Mutations in a nanobody designed against a Vibrio DUF4019 protein

The target was a DUF4019 domain-containing protein from Vibrio.

Target sequence: MLRILTLLLSCWAASVAASSNRVEQVADAWLTIVDSGEYAVSWRKSDEFFQSQISEEEWLAAVEKARNPLGEKVSRELVDKQVHADLPSAPSGDYLFITYRTDFETKLATKETLILRDNRGHWGVVGYFVE

Starting nanobody, numbered sequentially rather than by an antibody scheme: QVKLEESGGGLVQAGGSLRLSCAASERILSLGYRAWFRQAPGAEREFVAVISMVTGSTYYADSVKGRFTISRDNAKVTVYLQMNNLKREDTAVYFCAVLLFGVVSPTEKDYNYWGQGTQVTVSS

Predicted starting complex, target first:
Amino acid sequence: MLRILTLLLSCWAASVAASSNRVEQVADAWLTIVDSGEYAVSWRKSDEFFQSQISEEEWLAAVEKARNPLGEKVSRELVDKQVHADLPSAPSGDYLFITYRTDFETKLATKETLILRDNRGHWGVVGYFVE
Amino acid sequence: QVKLEESGGGLVQAGGSLRLSCAASERILSLGYRAWFRQAPGAEREFVAVISMVTGSTYYADSVKGRFTISRDNAKVTVYLQMNNLKREDTAVYFCAVLLFGVVSPTEKDYNYWGQGTQVTVSS
């Protein structure tokens, strides 16, 4: 009985850790694309709901305006993560809000907010804000 | 194509109240930010208020703090601006604006989509 419980707990812990690592890997990869200035690619690799709400051209204009004045990213620190389920008027599913404290060449301690959605096992970006 | 429609404008006496509404044509924007700007004749558009559609966090221009309240409905489709204790200086066309992505700021050029505007006229 004790050995079975230990194995089940190990399976559950591993599943949670693997899931957490996967979504953070998606977030990191997407931000790397944006940091490199590949804004068209960042739109193509975003969630389908995001793509349905804003065109690639509109995204390019918005992200260029947000990032070009900041210069290159110097450092980025994850400072908060929050899970929200079943947001009103949004597609069903889990949403992850990740907050970063990011230093850019021209602006220190900038707040970046990244929003990802779990669309049937596939995490994708549905929002990005710089403050 | 996103369309925003403002309503609720009109003529009101100084000290009175109005409630503006901003509706989106589709289920565009349960995420992001919605803002109100206004433009008096011969002036540039000025920021009034902004709300996060997800968190409900708000920010106001100093000129309207304590008199105006921005809010959203439960479905996060419609945004309201409750304007109390109206002054002649509040006379303007009021515009709803949407920020889907980018800089959350009081600068009009940072917003992605705009409504047609609704006139508010405050008389003595």
């Amino acid at each position: 009985m004790l050995r079975i419980l230990t194995l089940l707990l190990s399976c559950w812990a591993a599943s949670v850790a693997a899931s957490s690592n996967r979504v953070e890997q998606v977030a990191d990869a997407w931000l790397t694309i944006v940091d490199s200035g590949e804004y068209a690619v960042s739109w193509r690799k975003s969630d389908e709901f995001f793509q349905s709400q804003i065109s690639e051209e509109e995204w390019l204009a918005a992200v260029e305006k947000a990032r070009n004045p900041l210069g290159e990213k110097v450092s980025r620190e994850l400072v908060d993560k929050q899970v929200h389920a079943d947001l009103p008027s949004a597609p069903s599913g889990d949403y992850l809000f990740i907050t970063y404290r990011t230093d850019f060449e021209t602006k220190l301690a900038t707040k970046e907010t990244l929003i990802l959605r779990d669309n049937r096992g596939h995490w994708g970006v549905v929002g990005y804000f710089v403050e | 194509q996103v369309k925003l429609e403002e309503s609720g404008g009109g003529l009101v006496q100084a000290g009175g109240s109005l409630r503006l509404s901003c509706a989106a044509s589709e289920r565009i924007l349960s995420l992001g930010y919605r803002a109100w700007f206004r433009q008096a004749p011969g002036a540039e558009r000025e920021f009034v208020a902004v709300i996060s559609m997800v968190t409900g966090s708000t920010y106001y221009a100093d000129s309207v703090k304590g008199r105006f309240t921005i809010s959203r409905d439960n479905a996060k489709v419609t945004v309201y601006l409750q304007m109390n204790n109206l002054k002649r200086e509040d006379t303007a066309v009021y515009f709803c604006a949407v920020l889907l992505f980018g800089v959350v700021s009081p600068t009009e050029k940072d917003y992605n989509y705009w409504g047609q505007g609704t006139q508010v006229t405050v008389s003595s």

All structures and binding outcomes here were computed, and none was measured in an assay.

Trial 1. With G102V in the binder, the complex was predicted to be less stable. Gly102, in CDR3, made backbone hydrogen bonds to the target strand at Tyr128 and Val130. The variant could not be placed reliably, but a branched side chain probably interfered with this close pairing. The starting design remained the running best.

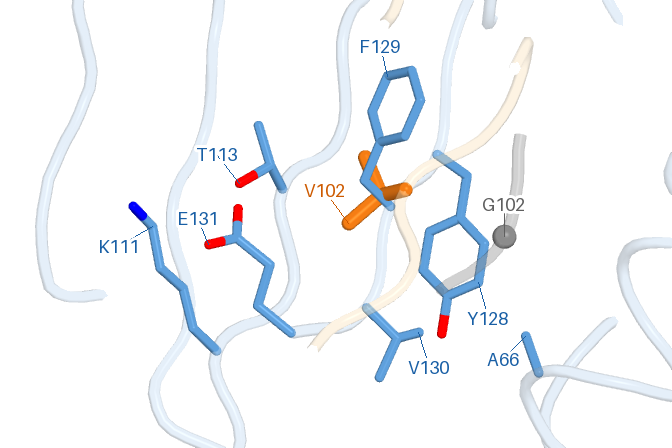
G102V is laid onto the earlier pose, with the old residue in gray, the new in orange, and target residues including Tyr128 and Val130 in blue. These views use one predicted model apiece and draw its polar contacts as dashes; the discussion ignores those that don't recur across predictions.

Trial 2. Relative to the running best, S30Y seemed to disfavor complex formation in the prediction. Ser30, in CDR1, had hydrogen-bonded to the backbone of target Pro88, and the variant had no dependable pose. Tyrosine carries its hydroxyl much farther out, perhaps too far to reproduce that bond.

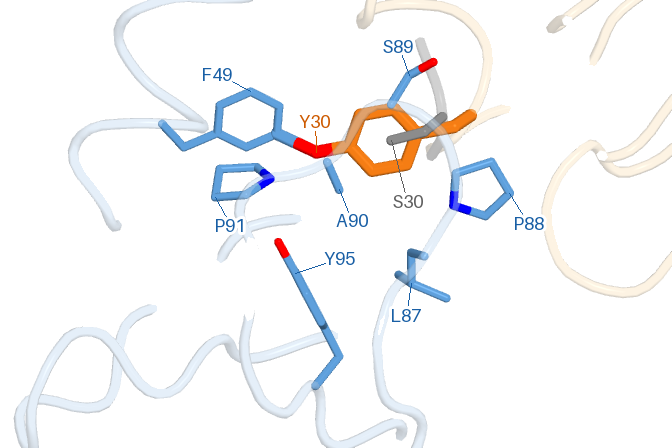
S30Y is shown beside target Leu87, Pro88 and Ser89.

Trial 3. Predicted binding by the F101I variant trailed that of the running best. Phe101, in CDR3, lay against a hydrophobic patch of target Phe50, Ile54, Trp59 and Val126. Where isoleucine would sit was uncertain, but it likely covered this surface less well than an aromatic ring.

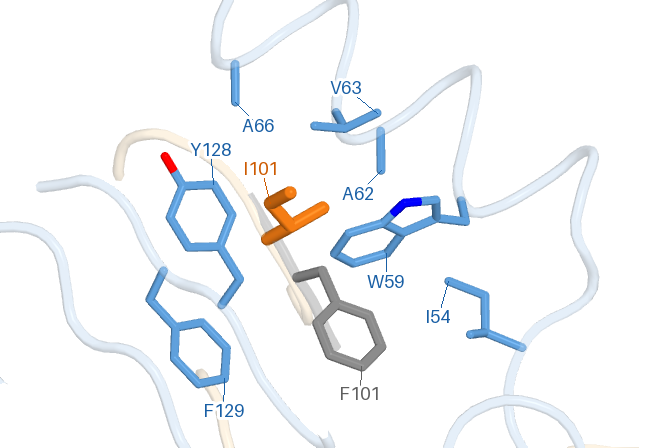
F101I is shown with target Ile54, Trp59 and Tyr128.

Trial 4. Given I28Y+F101W, the complex was expected to be about as stable as before. In a shifted pose, CDR1 Tyr28 met target Gln53, whereas isoleucine had lacked a steady partner. Trp101 kept target Ile54 and Trp59 but traded Phe50 and Val126 for Ala62, and binder Asp110 gained a salt bridge to target Lys65. Gains and losses may have cancelled, and neither mutation was kept.

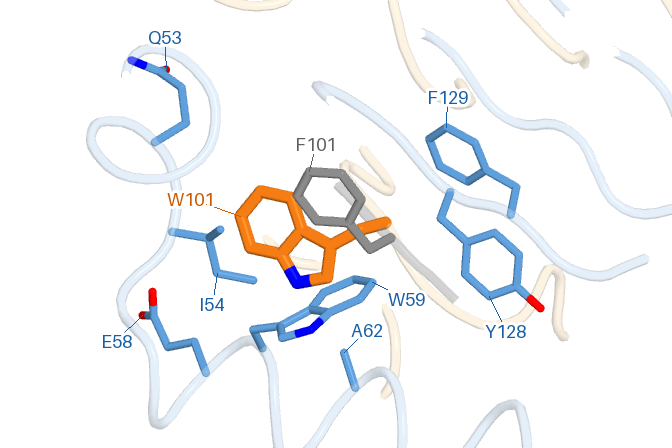
F101W is shown with target Ile54, Trp59 and Ala62.

Trial 5. L99F appeared to disfavor the modelled complex relative to the running best. Leu99, in CDR3, had rested on target Phe129. Two aromatic rings can stack, but no convincing pose emerged, and there may have been too little room for the second ring.

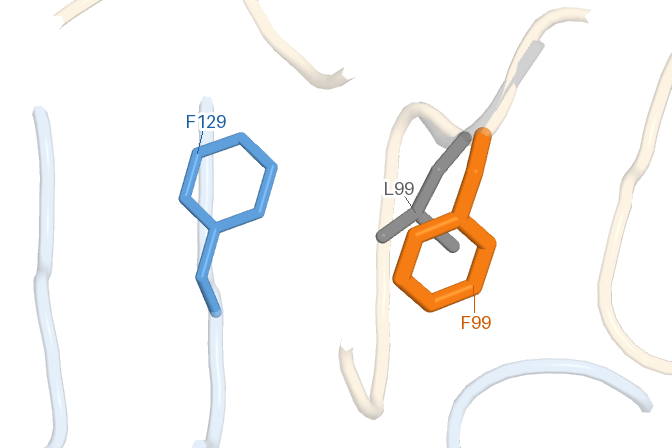
L99F is shown next to target Phe129.

Trial 6. Computed binding by the L100E variant fell behind that of the running best. Leu100, in CDR3, only grazed target Gln53 and Phe129, and the variant's placement was unreliable, so the contacts explained little. One possibility was the cost of bringing a charge near a largely nonpolar patch.

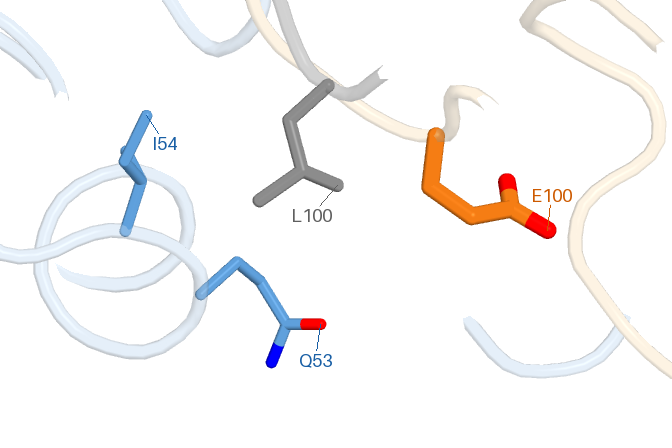
L100E is shown with target Gln53 and Ile54.

Trial 7. With Y33R+L100V, the complex was predicted to lose stability. Tyr33, in CDR1, had leaned on target Phe129 and hydrogen-bonded to Glu131, while binder Leu100 made only glancing contact. Arginine might in principle pair with the glutamate, but no trustworthy pose supported that. Losing the ring was a plausible cause, although the two mutations could not be separated.

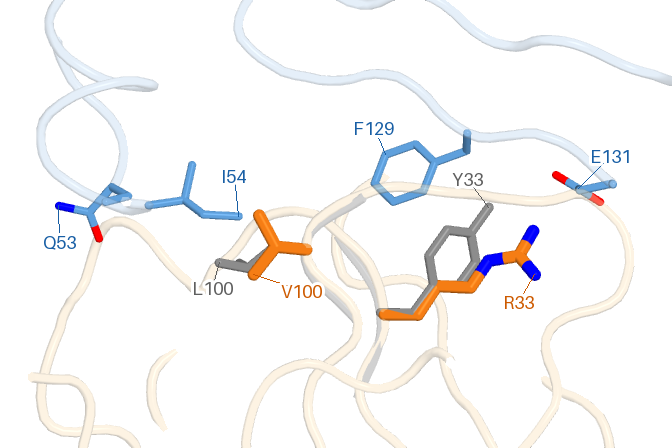
Y33R+L100V is laid onto the earlier pose near target Gln53, Ile54, Phe129 and Glu131.

Trial 8. Against the running best, V54L was predicted to disfavor complex formation. Val54, in CDR2, had touched target Phe97, and the leucine variant could not be positioned with certainty. Since both side chains are hydrophobic, length or shape was the likelier problem.

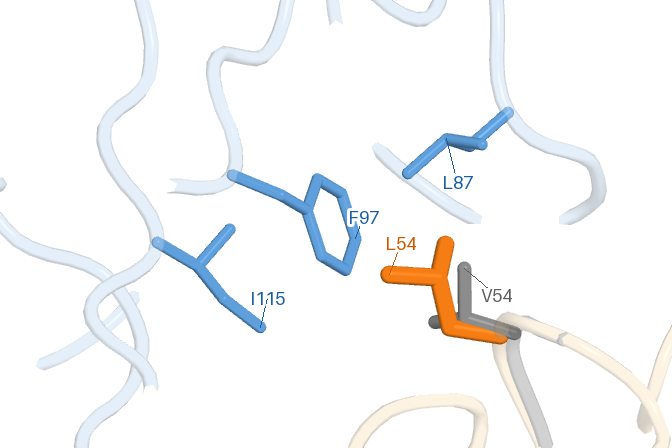
V54L is laid onto the earlier pose beside target Leu87, Phe97 and Ile115.

Trial 9. Modelled binding by the L31V variant resembled that of the running best. The pose shifted, this CDR1 position exchanged target Val126 for Ile115, and binder Leu29 reached target Phe49. One set of hydrophobic contacts apparently substituted for another, and the starting design was retained.

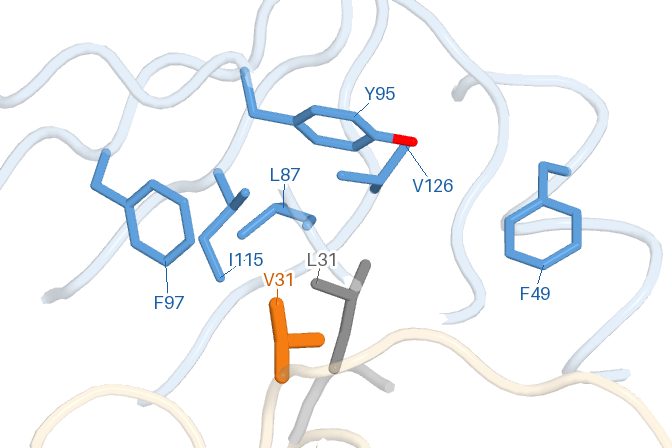
L31V is shown with target Phe49, Ile115 and Val126.

Trial 10. Once the binder acquired V103T+P106T, both in CDR3, the complex was predicted to be far more stable. Val103 had contacted target Ala66, whereas Thr103 lay against Lys65 and Ala66 and hydrogen-bonded to the backbone of target Val130. Binder position 106 had no steady contact before or after. As the pose shifted, binder Arg27, Leu29 and Leu31 picked up target Ser89, Phe49 and Ile115, respectively, and Leu99 left target Phe129. Adding a hydrogen bond while keeping valine's shape was an attractive explanation, but neither mutation was tested alone. Both were carried forward.

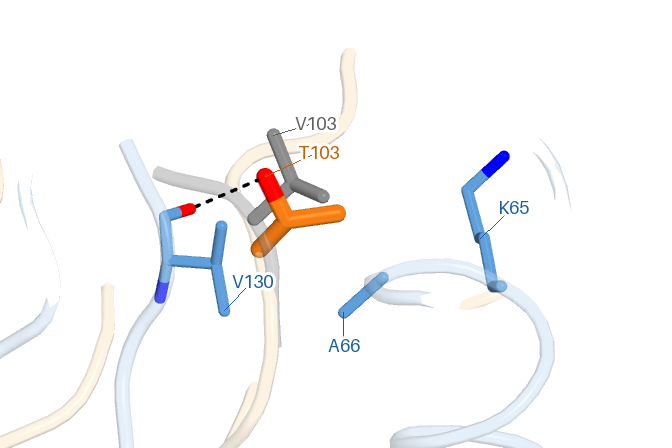
V103T is shown with target Lys65, Ala66 and Val130.

Trial 11. Relative to the new running best, G102L strongly disfavored the computed complex. Leu102 kept the backbone bonds to target Tyr128 and Val130 and added packing against Trp59, Ala62, Val63, Ala66 and Tyr128. However, binder Val54, Leu100 and Phe101 lost their respective contacts with target Thr113, Ile54 and Phe129. The leucine may have acted as a wedge, gaining local contact at the expense of the wider fit.

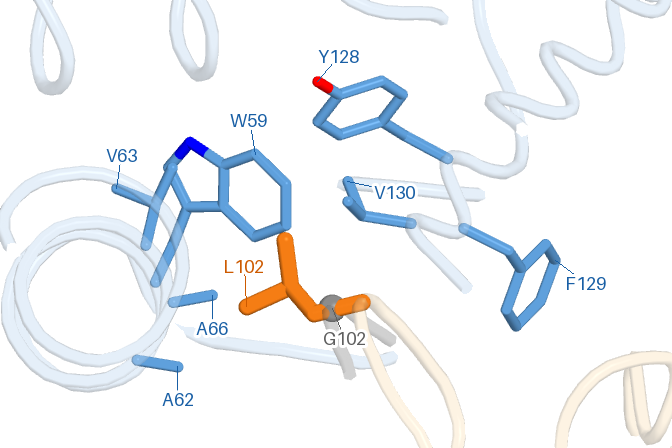
G102L is shown among target Trp59, Ala62, Val63, Ala66 and Tyr128.

Trial 12. Predicted binding by the T55S variant surpassed that of the running best. Threonine and serine at this CDR2 position both hydrogen-bonded to target Glu131, so the contacts did not explain the gain. Dropping the methyl may have let the hydroxyl settle more comfortably. T55S joined the running best.

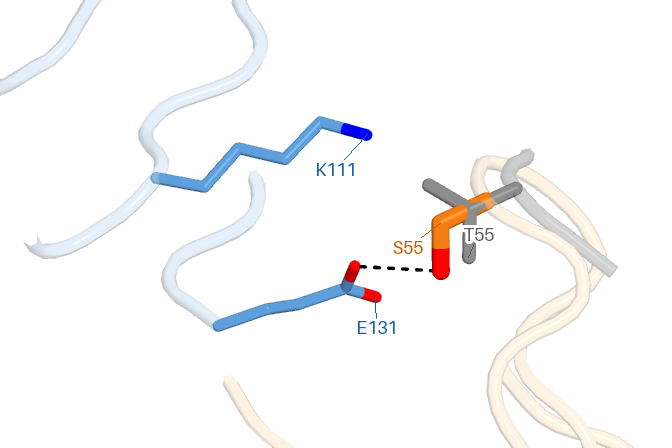
T55S is shown with target Lys111 and Glu131.

Trial 13. With G102L placed in the design now carrying Ser55, the complex was expected to be far less stable. Gly102 had still paired with the backbone of target Tyr128 and Val130, and this time the variant had no reliable pose. Together with the valine result, this suggested that the pairing tolerated little side-chain bulk.

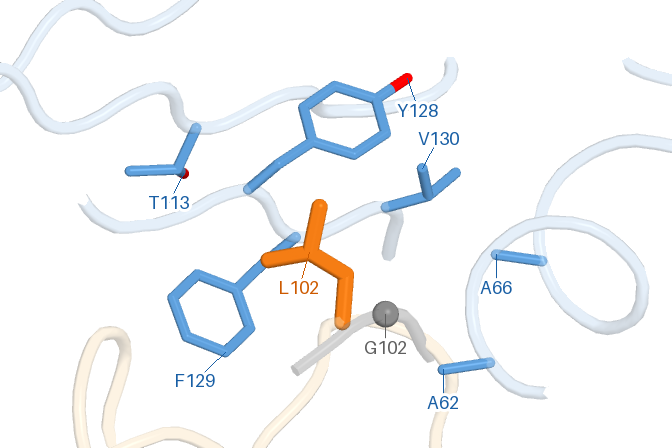
G102L is laid onto the earlier pose near target Ala66, Tyr128 and Val130.

Trial 14. Compared with the running best, L29F seemed to disfavor the modelled complex heavily. Leu29, in CDR1, had nestled against target Phe49, and the variant's contacts could not be established. The larger, flatter ring perhaps did not fit where leucine had.

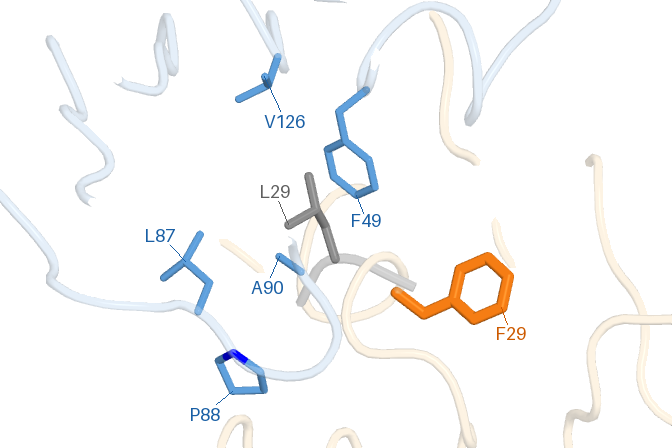
L29F is laid onto the earlier pose beside target Phe49, Leu87 and Pro88.

Trial 15. Computed binding by the T103N variant fell far short of the running best. Thr103 had combined packing against target Lys65 and Ala66 with a hydrogen bond to the Val130 backbone. Asparagine gave no credible pose, suggesting that polarity alone was insufficient and that threonine's compact, branched shape mattered.

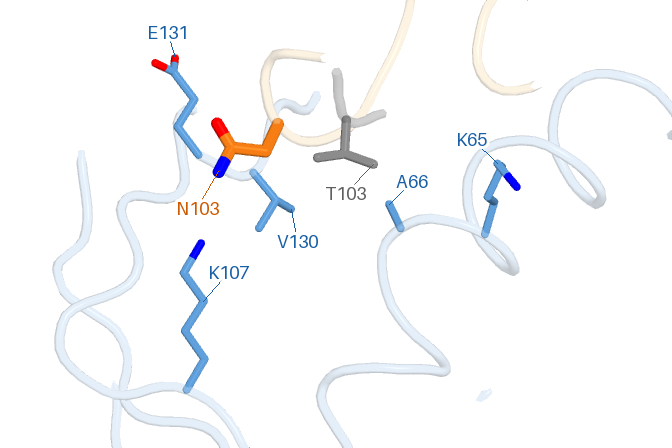
T103N is shown with target Lys65, Ala66 and Val130.

Trial 16. With S55R, the complex was predicted to be much less stable. Ser55 had hydrogen-bonded to target Glu131, and although arginine offered a complementary charge, the variant could not be placed securely. It was probably too long for a site suited to a small hydroxyl.

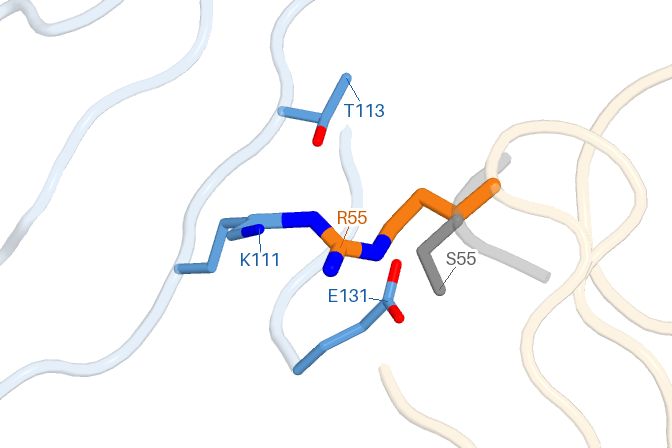
S55R is shown with target Lys111, Thr113 and Glu131.

Trial 17. Relative to the running best, V104P was predicted to favor complex formation. In the starting design, CDR3 Val104 had contacted target Phe129 and Glu131 and paired with the Val130 backbone, but by now it had no steady contact. Proline only brushed target Val130 and Glu131, which hardly explained the gain. Its ring may instead have stiffened the loop in a useful shape. The mutation was kept.

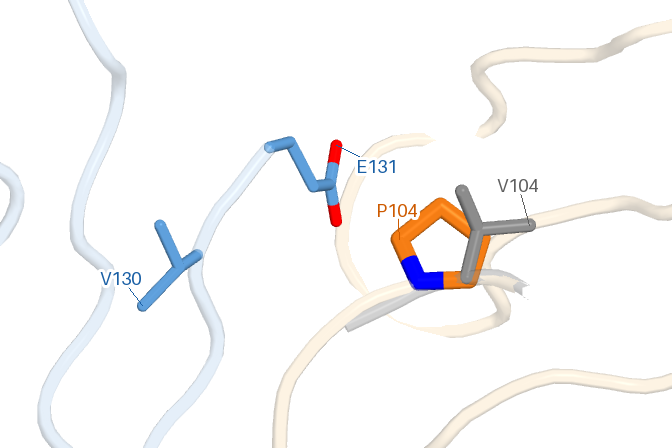
V104P is shown beside target Val130 and Glu131.

The best design overall carried T55S+V103T+V104P+P106T. It was predicted to bind far better than the starting nanobody, with a confidently modelled interface.

Final sequence: QVKLEESGGGLVQAGGSLRLSCAASERILSLGYRAWFRQAPGAEREFVAVISMVSGSTYYADSVKGRFTISRDNAKVTVYLQMNNLKREDTAVYFCAVLLFGTPSTTEKDYNYWGQGTQVTVSS

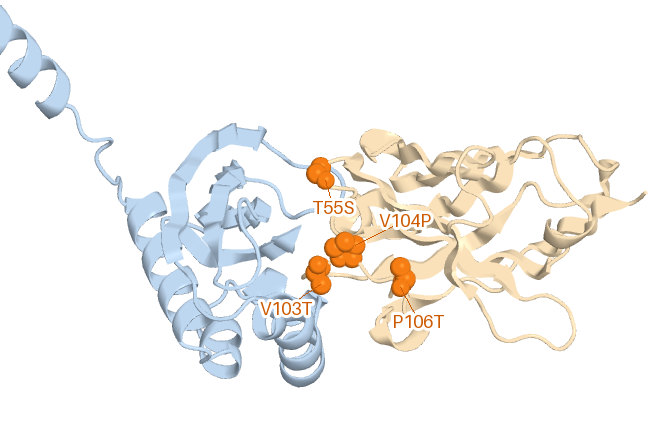
The whole final complex is shown with the target in pale blue, the binder in pale orange, and side chains that differ from the start as orange spheres.

The predictions favored a binder whose CDR3 ran closely along the target strand at Tyr128 and Val130. That meant glycine at binder position 102, threonine at 103 and, in that setting, proline at 104. An aromatic residue at 101 covered the patch around target Ile54 and Trp59, assisted by binder Leu100, while Asp110 formed a salt bridge with target Lys65. Thr106 came along with Thr103, and its own contribution remained unknown.

Outside CDR3, the models favored hydroxyl groups around target Glu131, supplied by binder Tyr33, Ser52 and Ser55. Modest aliphatic side chains suited binder positions 29, 31 and 54, the last two meeting the target's strand surface around Phe129, and the CDR1 backbone at 27 and 28 hydrogen-bonded to target Ser89. The predictions argued against extra bulk at binder positions 29, 30, 54, 99 and especially 102, and against arginine at 55, glutamate at 100, isoleucine at 101 or asparagine at 103. On this surface they favored small adjustments that preserved the close fit over larger side chains that offered more contact.